# A nanobody against an NTF2 family protein from Chloroflexota

The surface this nanobody covered mixed several kinds of chemistry. Aromatic side chains and a proline offered places to pack, a helix and the loop after it presented polar and basic groups, and the stretch near the C-terminus exposed acids and backbone atoms. It belonged to a nuclear transport factor 2 family protein from a Chloroflexota bacterium.

Target sequence: MKRSATDEESIRGVATAYLESWLDGDGERMRGALHPDLAKRGLDYADGRPSGVHHLTADYMGRSAAKGPRPQFARTCEVTVLDIADNIASVKVMSEPFVDYLHLAKLEGRWSIVNVLYEDREPAN

Starting nanobody (VHH): DVQLVESGGGLVQPGGSLRLSCAASESIAGIYNMAWYRQGPGEQRELVAVIFRYGNTKYADSVKGRFTISRDNAKNMVYLLMSNLRPEDTAVYYCNRIGLEPWGQGTQVTVSS

Predicted structure:
Amino acid sequence: MKRSATDEESIRGVATAYLESWLDGDGERMRGALHPDLAKRGLDYADGRPSGVHHLTADYMGRSAAKGPRPQFARTCEVTVLDIADNIASVKVMSEPFVDYLHLAKLEGRWSIVNVLYEDREPAN
Amino acid sequence: DVQLVESGGGLVQPGGSLRLSCAASESIAGIYNMAWYRQGPGEQRELVAVIFRYGNTKYADSVKGRFTISRDNAKNMVYLLMSNLRPEDTAVYYCNRIGLEPWGQGTQVTVSS
């Protein structure tokens, strides 16, 4: 398995752009981190238990980010590269309001996010 | 799709108080991270207050100590208690589940003498 410092740096940069664009209210930067065919899914809950899955698109994420900055959340986040294959990667991003598991793909030399699974979280006090 | 309906806005004098309410059409208000945003005249929408799914809260610096976000899971409601209101708090206020897009029409708060 080939892992280059350039690939890992690019993957981390895309994951960071995903989080920071949302914090900054930057819809263009959000769209830049995402493949246009993004499949993002999140958990829905009933009675405090997981009960369903919702779907979000790249366009939705761009519009959601653009709803203004969110400086109340810490900008320090945990980006963990779980694995890098030749042209795909798996990354965990932990922010104050979310945990996101990302799948990235390298297409025509460019890494972008193609899948997300996320849920709400609450930071420890 | 979930509908969110904000209410409780109005005209109030500086130093006054209001309680905003957010009714969700489905049982989401007590389970998810929920927020109030506001948008003043000619201004960018900004996040004002957050209530996390298990009850922790965060606030914009401009409202700390004056605003309190809360929720009532049995009624599927989120609230924003605003006290010691100032003219710069004049805005349309929106509630939302953080990270999702179904936005209501908001409720207007006007602080003027």

All structures and effects on binding were computed, and none was measured. Each trial mutated the best design so far, here called the template, and was compared with it. Residues are numbered sequentially along each chain, not by an antibody scheme, and every mutation is in the nanobody.

## CDR2 and CDR1 around target P97

Trial 1 made F52W in CDR2. The phenylalanine lay against target F73, E96, P97, E122 and P123. The mutation was predicted to diminish binding. Tryptophan gained a hydrogen bond to the backbone of target R121 but left E96 and P97, and the nanobody's N33 lost its bond to the P97 backbone. The larger ring probably fitted less well and disturbed its neighbor.

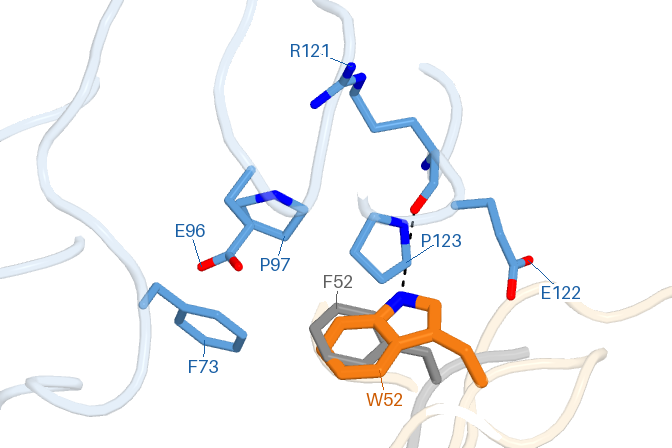
F52W beside target F73, E96, P97 and R121 to P123, with the old side chain in gray, the new one in orange and the target in blue. These views use one predicted model apiece and draw its polar contacts as dashes; the text counts only contacts that most of the models share.

Trial 2 tested N33Y in CDR1. The asparagine hydrogen-bonded to the backbone of target P97 and R121, and rested on target D120, which also bonded to its main chain. This change was predicted to be highly damaging. No reliable pose emerged, perhaps because tyrosine was too long for a site so close to the target's backbone.

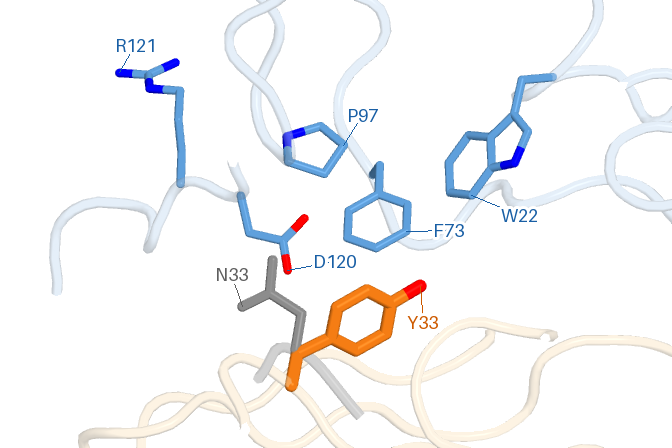
N33Y with target W22, F73, P97, D120 and R121.

## CDR3 at the helix

In trial 3, E101D shortened a CDR3 acid that packed on target Y60, bonded to it through the main chain and formed a salt bridge with target R63. The mutation was predicted to boost binding, and it entered the template. Aspartate gave up the salt bridge, kept Y60, and added packing and a hydrogen bond with target S64. The nanobody's I98 also reached target F73. A closer seat against the helix may have outweighed the lost ion pair.

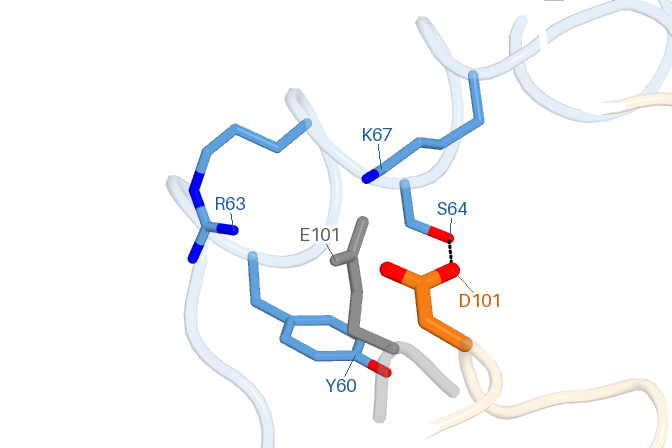
E101D with target Y60, R63, S64 and K67.

## CDR1 and the neighboring CDR2 residues

Trial 4 combined N33E/K58Q. N33 made the backbone bonds described above, while the nanobody's K58 lay along target Q72, bonded to its backbone and paired with target E96. Together the mutations were predicted to be severely deleterious, and the complex could not be modelled with confidence. An acid placed beside target D120 and the loss of the lysine's charge were both plausible causes, but the trial could not separate them.

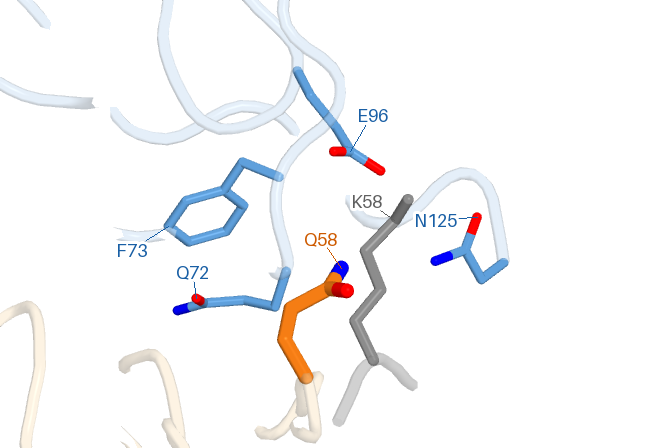
K58Q with target Q72, F73, E96 and N125.

Trial 5 introduced Y32K in CDR1, where the tyrosine packed on target Y45 and hydrogen-bonded to its backbone. Lysine was predicted to diminish binding sharply. It turned toward target D120 and R121, bonding to the D120 backbone. Meanwhile the nanobody's I31 left target G48, and its R97 lost a salt bridge with target D44. The tyrosine had apparently helped hold this whole edge in place.

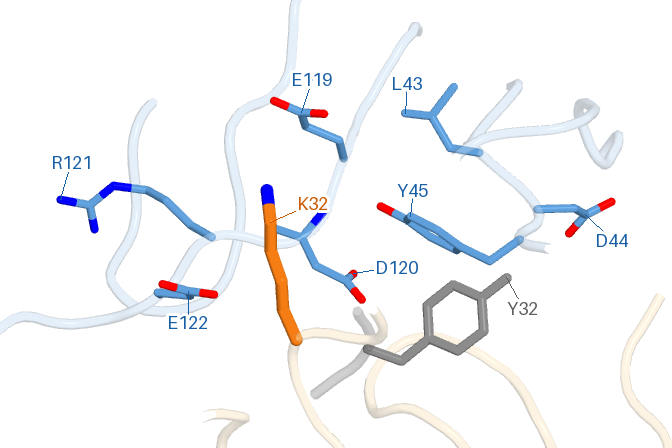
Y32K with target L43 to Y45 and E119 to E122.

Trial 6 made N33H, replacing the asparagine among target P97, D120 and R121 with a small polar ring. The substitution was predicted to be very damaging. Yet histidine kept the hydrogen bonds and added packing on P97 and R121, so the contacts did not explain the result.

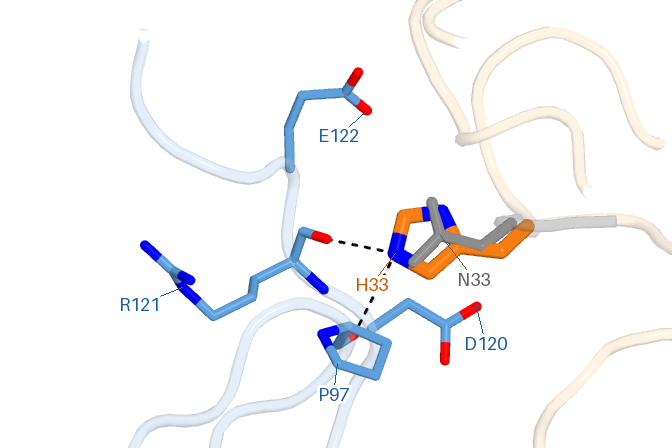
N33H with target P97, D120, R121 and E122.

## The CDR2 tip at target E122

Trial 7 tested R53S. In the template, this arginine only grazed target D120, R121 and E122. Serine was predicted to be deleterious, even though it formed a hydrogen bond with E122. Arginine's positive charge may have been useful near these acids without close contact.

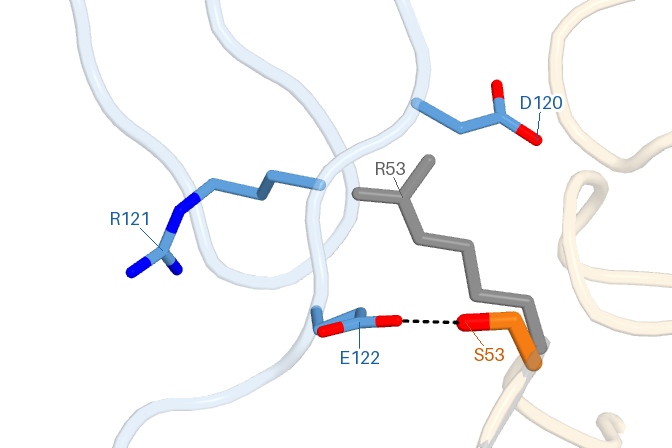
R53S with target D120, R121 and E122.

Next door, trial 8 made Y54G, removing a ring that lay on target E122 while the residue's main chain bonded to the same glutamate. The mutation was predicted to be neutral and was not carried forward. Glycine kept the main-chain bond, which suggested that the ring contributed little.

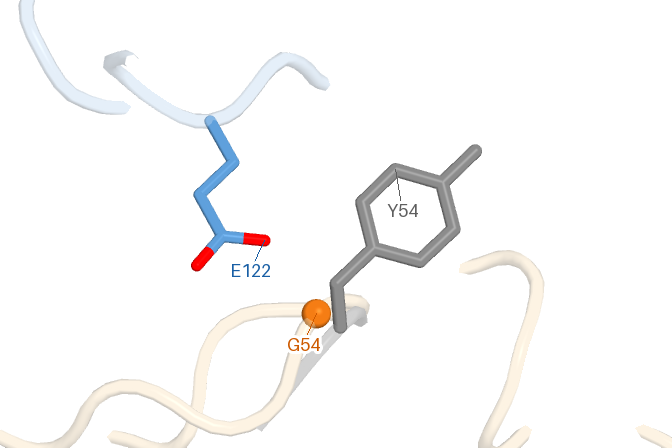
Y54G with target E122.

## Between the Y45 strand and the C-terminal stretch

Trial 9 paired Y32K/N56I. The nanobody's Y32 sat on target Y45, and its N56 hydrogen-bonded to target E122 and N125. The pair was predicted to diminish binding. Isoleucine merely packed on target P123. Lysine again moved to the C-terminal stretch, now forming a salt bridge with target E119, while the nanobody's N33 lost bonds to target P97 and D120. The setback was smaller than with Y32K alone, possibly because the nanobody's E26 and S27 found new contacts around target D47.

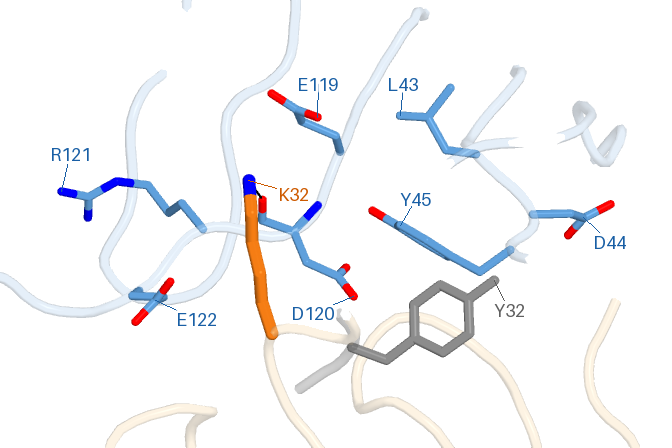
Y32K with target L43 to Y45 and E119 to E122.

Trial 10 placed an acid in CDR2 with F52E, replacing the ring that covered target F73, P97 and their neighbors. The change was predicted to be strongly deleterious, and no dependable pose was found. Glutamate would have removed nonpolar packing and put a negative charge near target E96 and E122, a likely mismatch on both grounds.

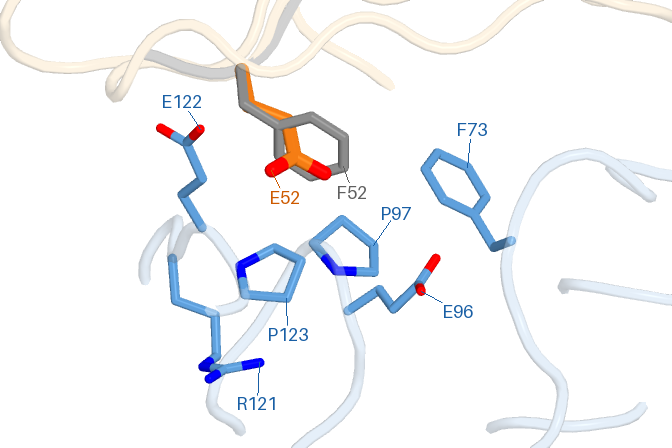
F52E laid onto the template's pose, with target F73, E96, P97 and R121 to P123.

Trial 11 changed CDR3 with R97L/D101E. The nanobody's R97 bonded to the backbone of target L43 and paired with target D44, while its D101 held target Y60 and S64. This combination was predicted to diminish binding greatly, leaving the pose uncertain. Glutamate at 101 had supported a pose in the starting design, so suspicion fell mainly on leucine, which could make neither of arginine's polar interactions. R97L was not tested alone, however.

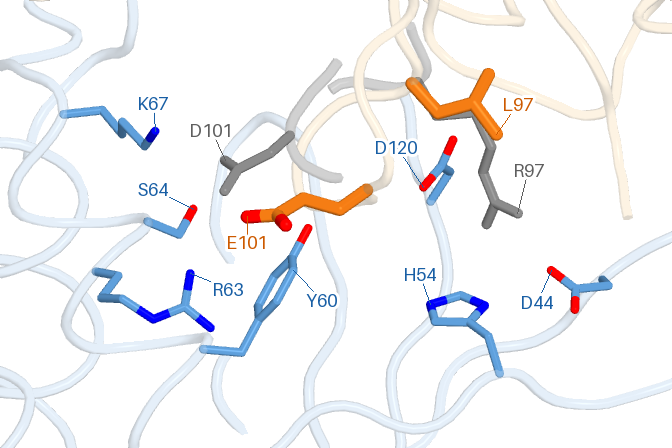
R97L/D101E laid onto the template's pose, with target D44, H54, Y60, R63, S64, K67 and D120.

Trial 12 applied Y32V/R53N, replacing the tyrosine on target Y45 and the arginine that skimmed target D120 to E122. The mutations were predicted to be damaging. Valine left Y45 for the D120 to E122 stretch, asparagine hardly reached E122, and the nanobody's N33 lost its bond to target P97. Either mutation could have been responsible, since both positions had suffered from single substitutions.

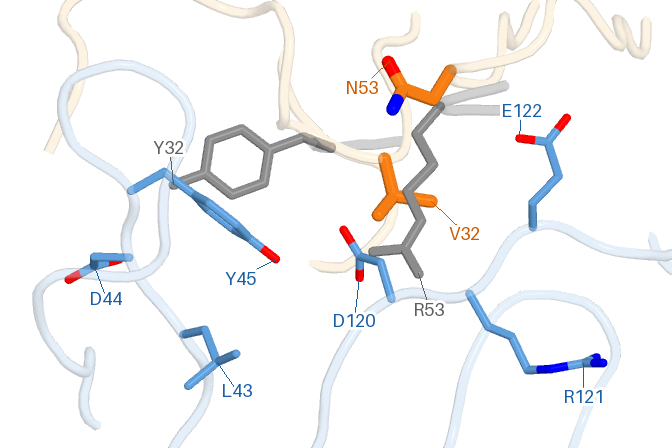
Y32V/R53N with target L43 to Y45 and D120 to E122.

## The aromatic patch and its rim

Trial 13 brought together N33H/I98V. The nanobody's N33 bonded to the backbone of target P97 and R121, and its I98, in CDR3, packed among target W22, F73 and F98. The pair was predicted to be beneficial and became part of the template. Histidine kept the hydrogen bonds and packed on P97, while valine retained the same aromatic partners.

The comparison with trial 6 was instructive, because valine was the only difference between those designs. Both positions faced the P97 and F98 segment of the target, so trimming a methyl group at one may have let a larger ring settle at the other. I98V was never tried with asparagine at 33, leaving histidine's own contribution unknown.

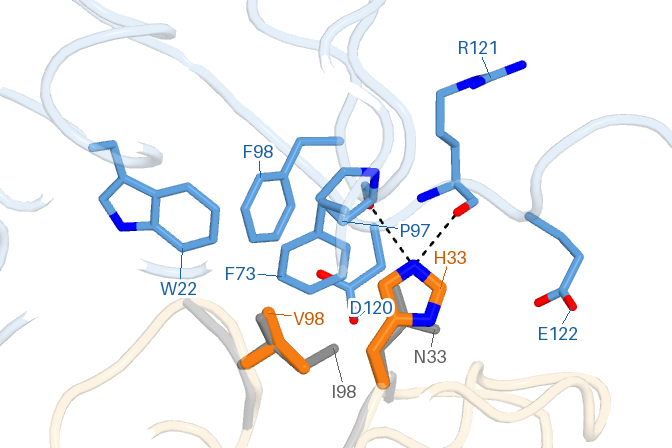
N33H/I98V with target W22, F73, P97, F98 and D120 to E122.

Trial 14 applied Y54G to this new template, where the tyrosine still had ring and main-chain contacts with target E122. This time the mutation was predicted to be advantageous, and it was kept. The main-chain bond survived, and across the interface the nanobody's D101 gained a salt bridge with target R70. Glycine may have allowed a small shift of the whole nanobody, though the local contacts did not show why it helped only in this background.

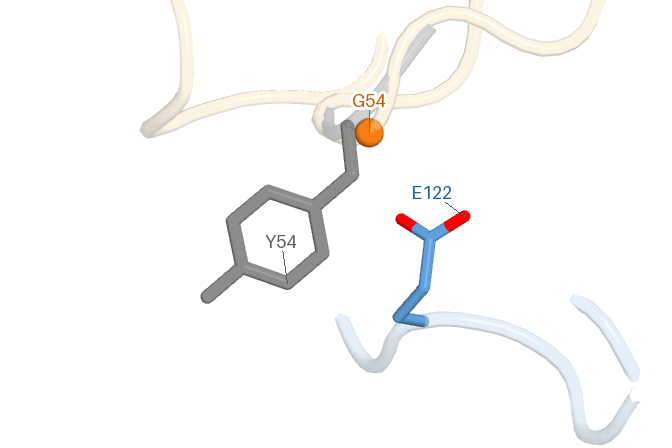
Y54G with target E122.

Trial 15 made V98I, restoring a methyl group to the valine among target W22, F73 and F98. Isoleucine was predicted to diminish binding. It touched target P97 in place of W22, and the salt bridge between the nanobody's D101 and target R70 disappeared. This agreed with the idea that room was limited when histidine occupied position 33.

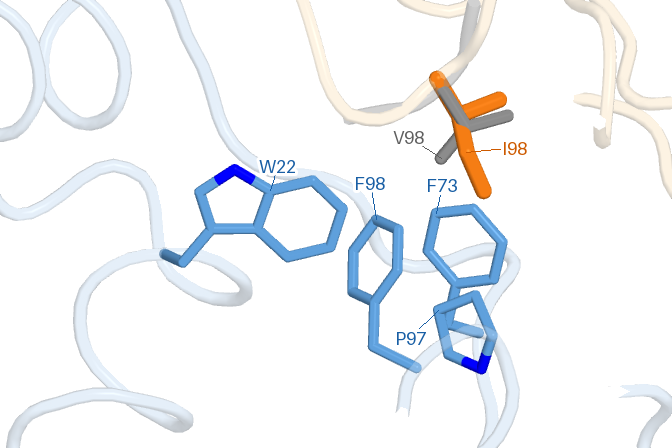
V98I with target W22, F73, P97 and F98.

Trial 16 combined F52L/L100M. The nanobody's F52 covered target F73, E96, P97 and P123, and its L100 rested on target H54 and L56. The two changes were predicted to be deleterious. Methionine kept its predecessor's partners, whereas leucine at 52 retained only P123. The nanobody also lost bonds to target Q72 and R70. Lost ring packing seemed the likelier cause, although neither mutation was isolated.

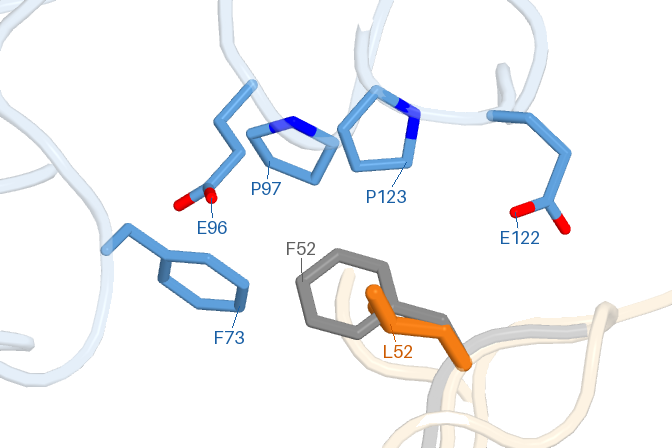
F52L with target F73, E96, P97, E122 and P123.

## The helix and the loop tips

Trial 17 tested D101E on its own. The aspartate contacted target Y60 and S64 and paired with target R70. Glutamate was predicted to be tolerated, with no real gain, so the template kept aspartate. The longer acid preserved all those contacts, though the nanobody's framework R45 lost a backbone bond to target K67. Unlike in the starting design, glutamate bonded to S64 here, which may explain why length no longer mattered.

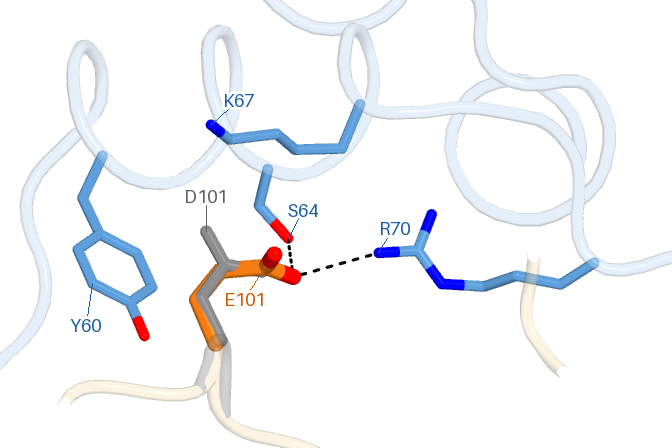
D101E with target Y60, S64, K67 and R70.

Trial 18 made G54Y/V98Y. The glycine's main chain bonded to target E122, and the valine sat among target W22, F73 and F98. The pair was predicted to be severely damaging, and no trustworthy pose was obtained. Earlier templates had accommodated tyrosine at 54, so crowding by the large ring at 98 was the more probable cause.

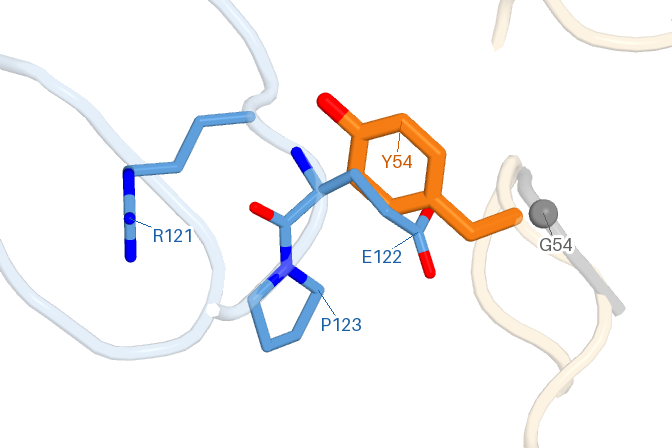
G54Y/V98Y laid onto the template's pose, with target R121, E122 and P123.

## The whole interface

The best design came from trial 14 and carried N33H/Y54G/I98V/E101D. It had a confidently modelled interface and was predicted to bind far better than the starting nanobody.

Final sequence: DVQLVESGGGLVQPGGSLRLSCAASESIAGIYHMAWYRQGPGEQRELVAVIFRGGNTKYADSVKGRFTISRDNAKNMVYLLMSNLRPEDTAVYYCNRVGLDPWGQGTQVTVSS

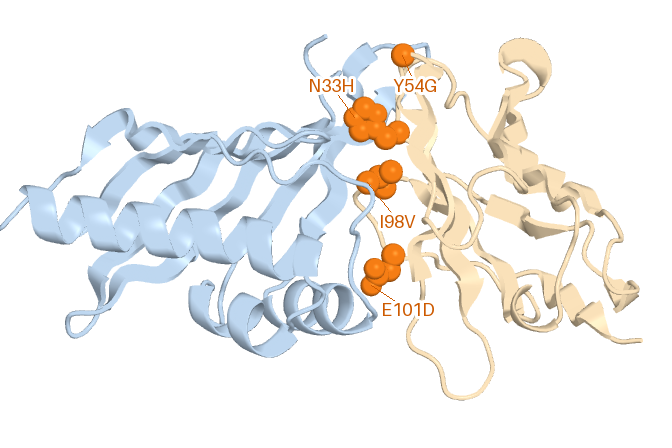
The final complex, with the target in pale blue, the nanobody in pale orange and the side chains that differ from the start as orange spheres.

At the center of the interface, the predictions favored nonpolar side chains of the right size. Phenylalanine at nanobody position 52 covered target F73 and P97, and valine at 98 fitted among target W22, F73 and F98. Position 33 suited a compact polar residue that bonded to the target's backbone, with histidine favored only alongside valine at 98.

Around that center, the predictions favored keeping the nanobody's Y32 on target Y45 and its R53 near the C-terminal acids. Position 54 needed no side chain to hold target E122, and either acid at 101 could serve target Y60, S64 and R70 in the final background. The nanobody's R97 and K58 paired with target D44 and E96 and looked worth preserving, although each was changed only alongside another mutation.

The predictions argued against bulky rings at 33 or 98, acids at 33 or 52, and replacements for Y32 that abandoned target Y45. Above all, they favored choosing positions 33 and 98 together, with a small side chain at 98 whenever 33 held histidine.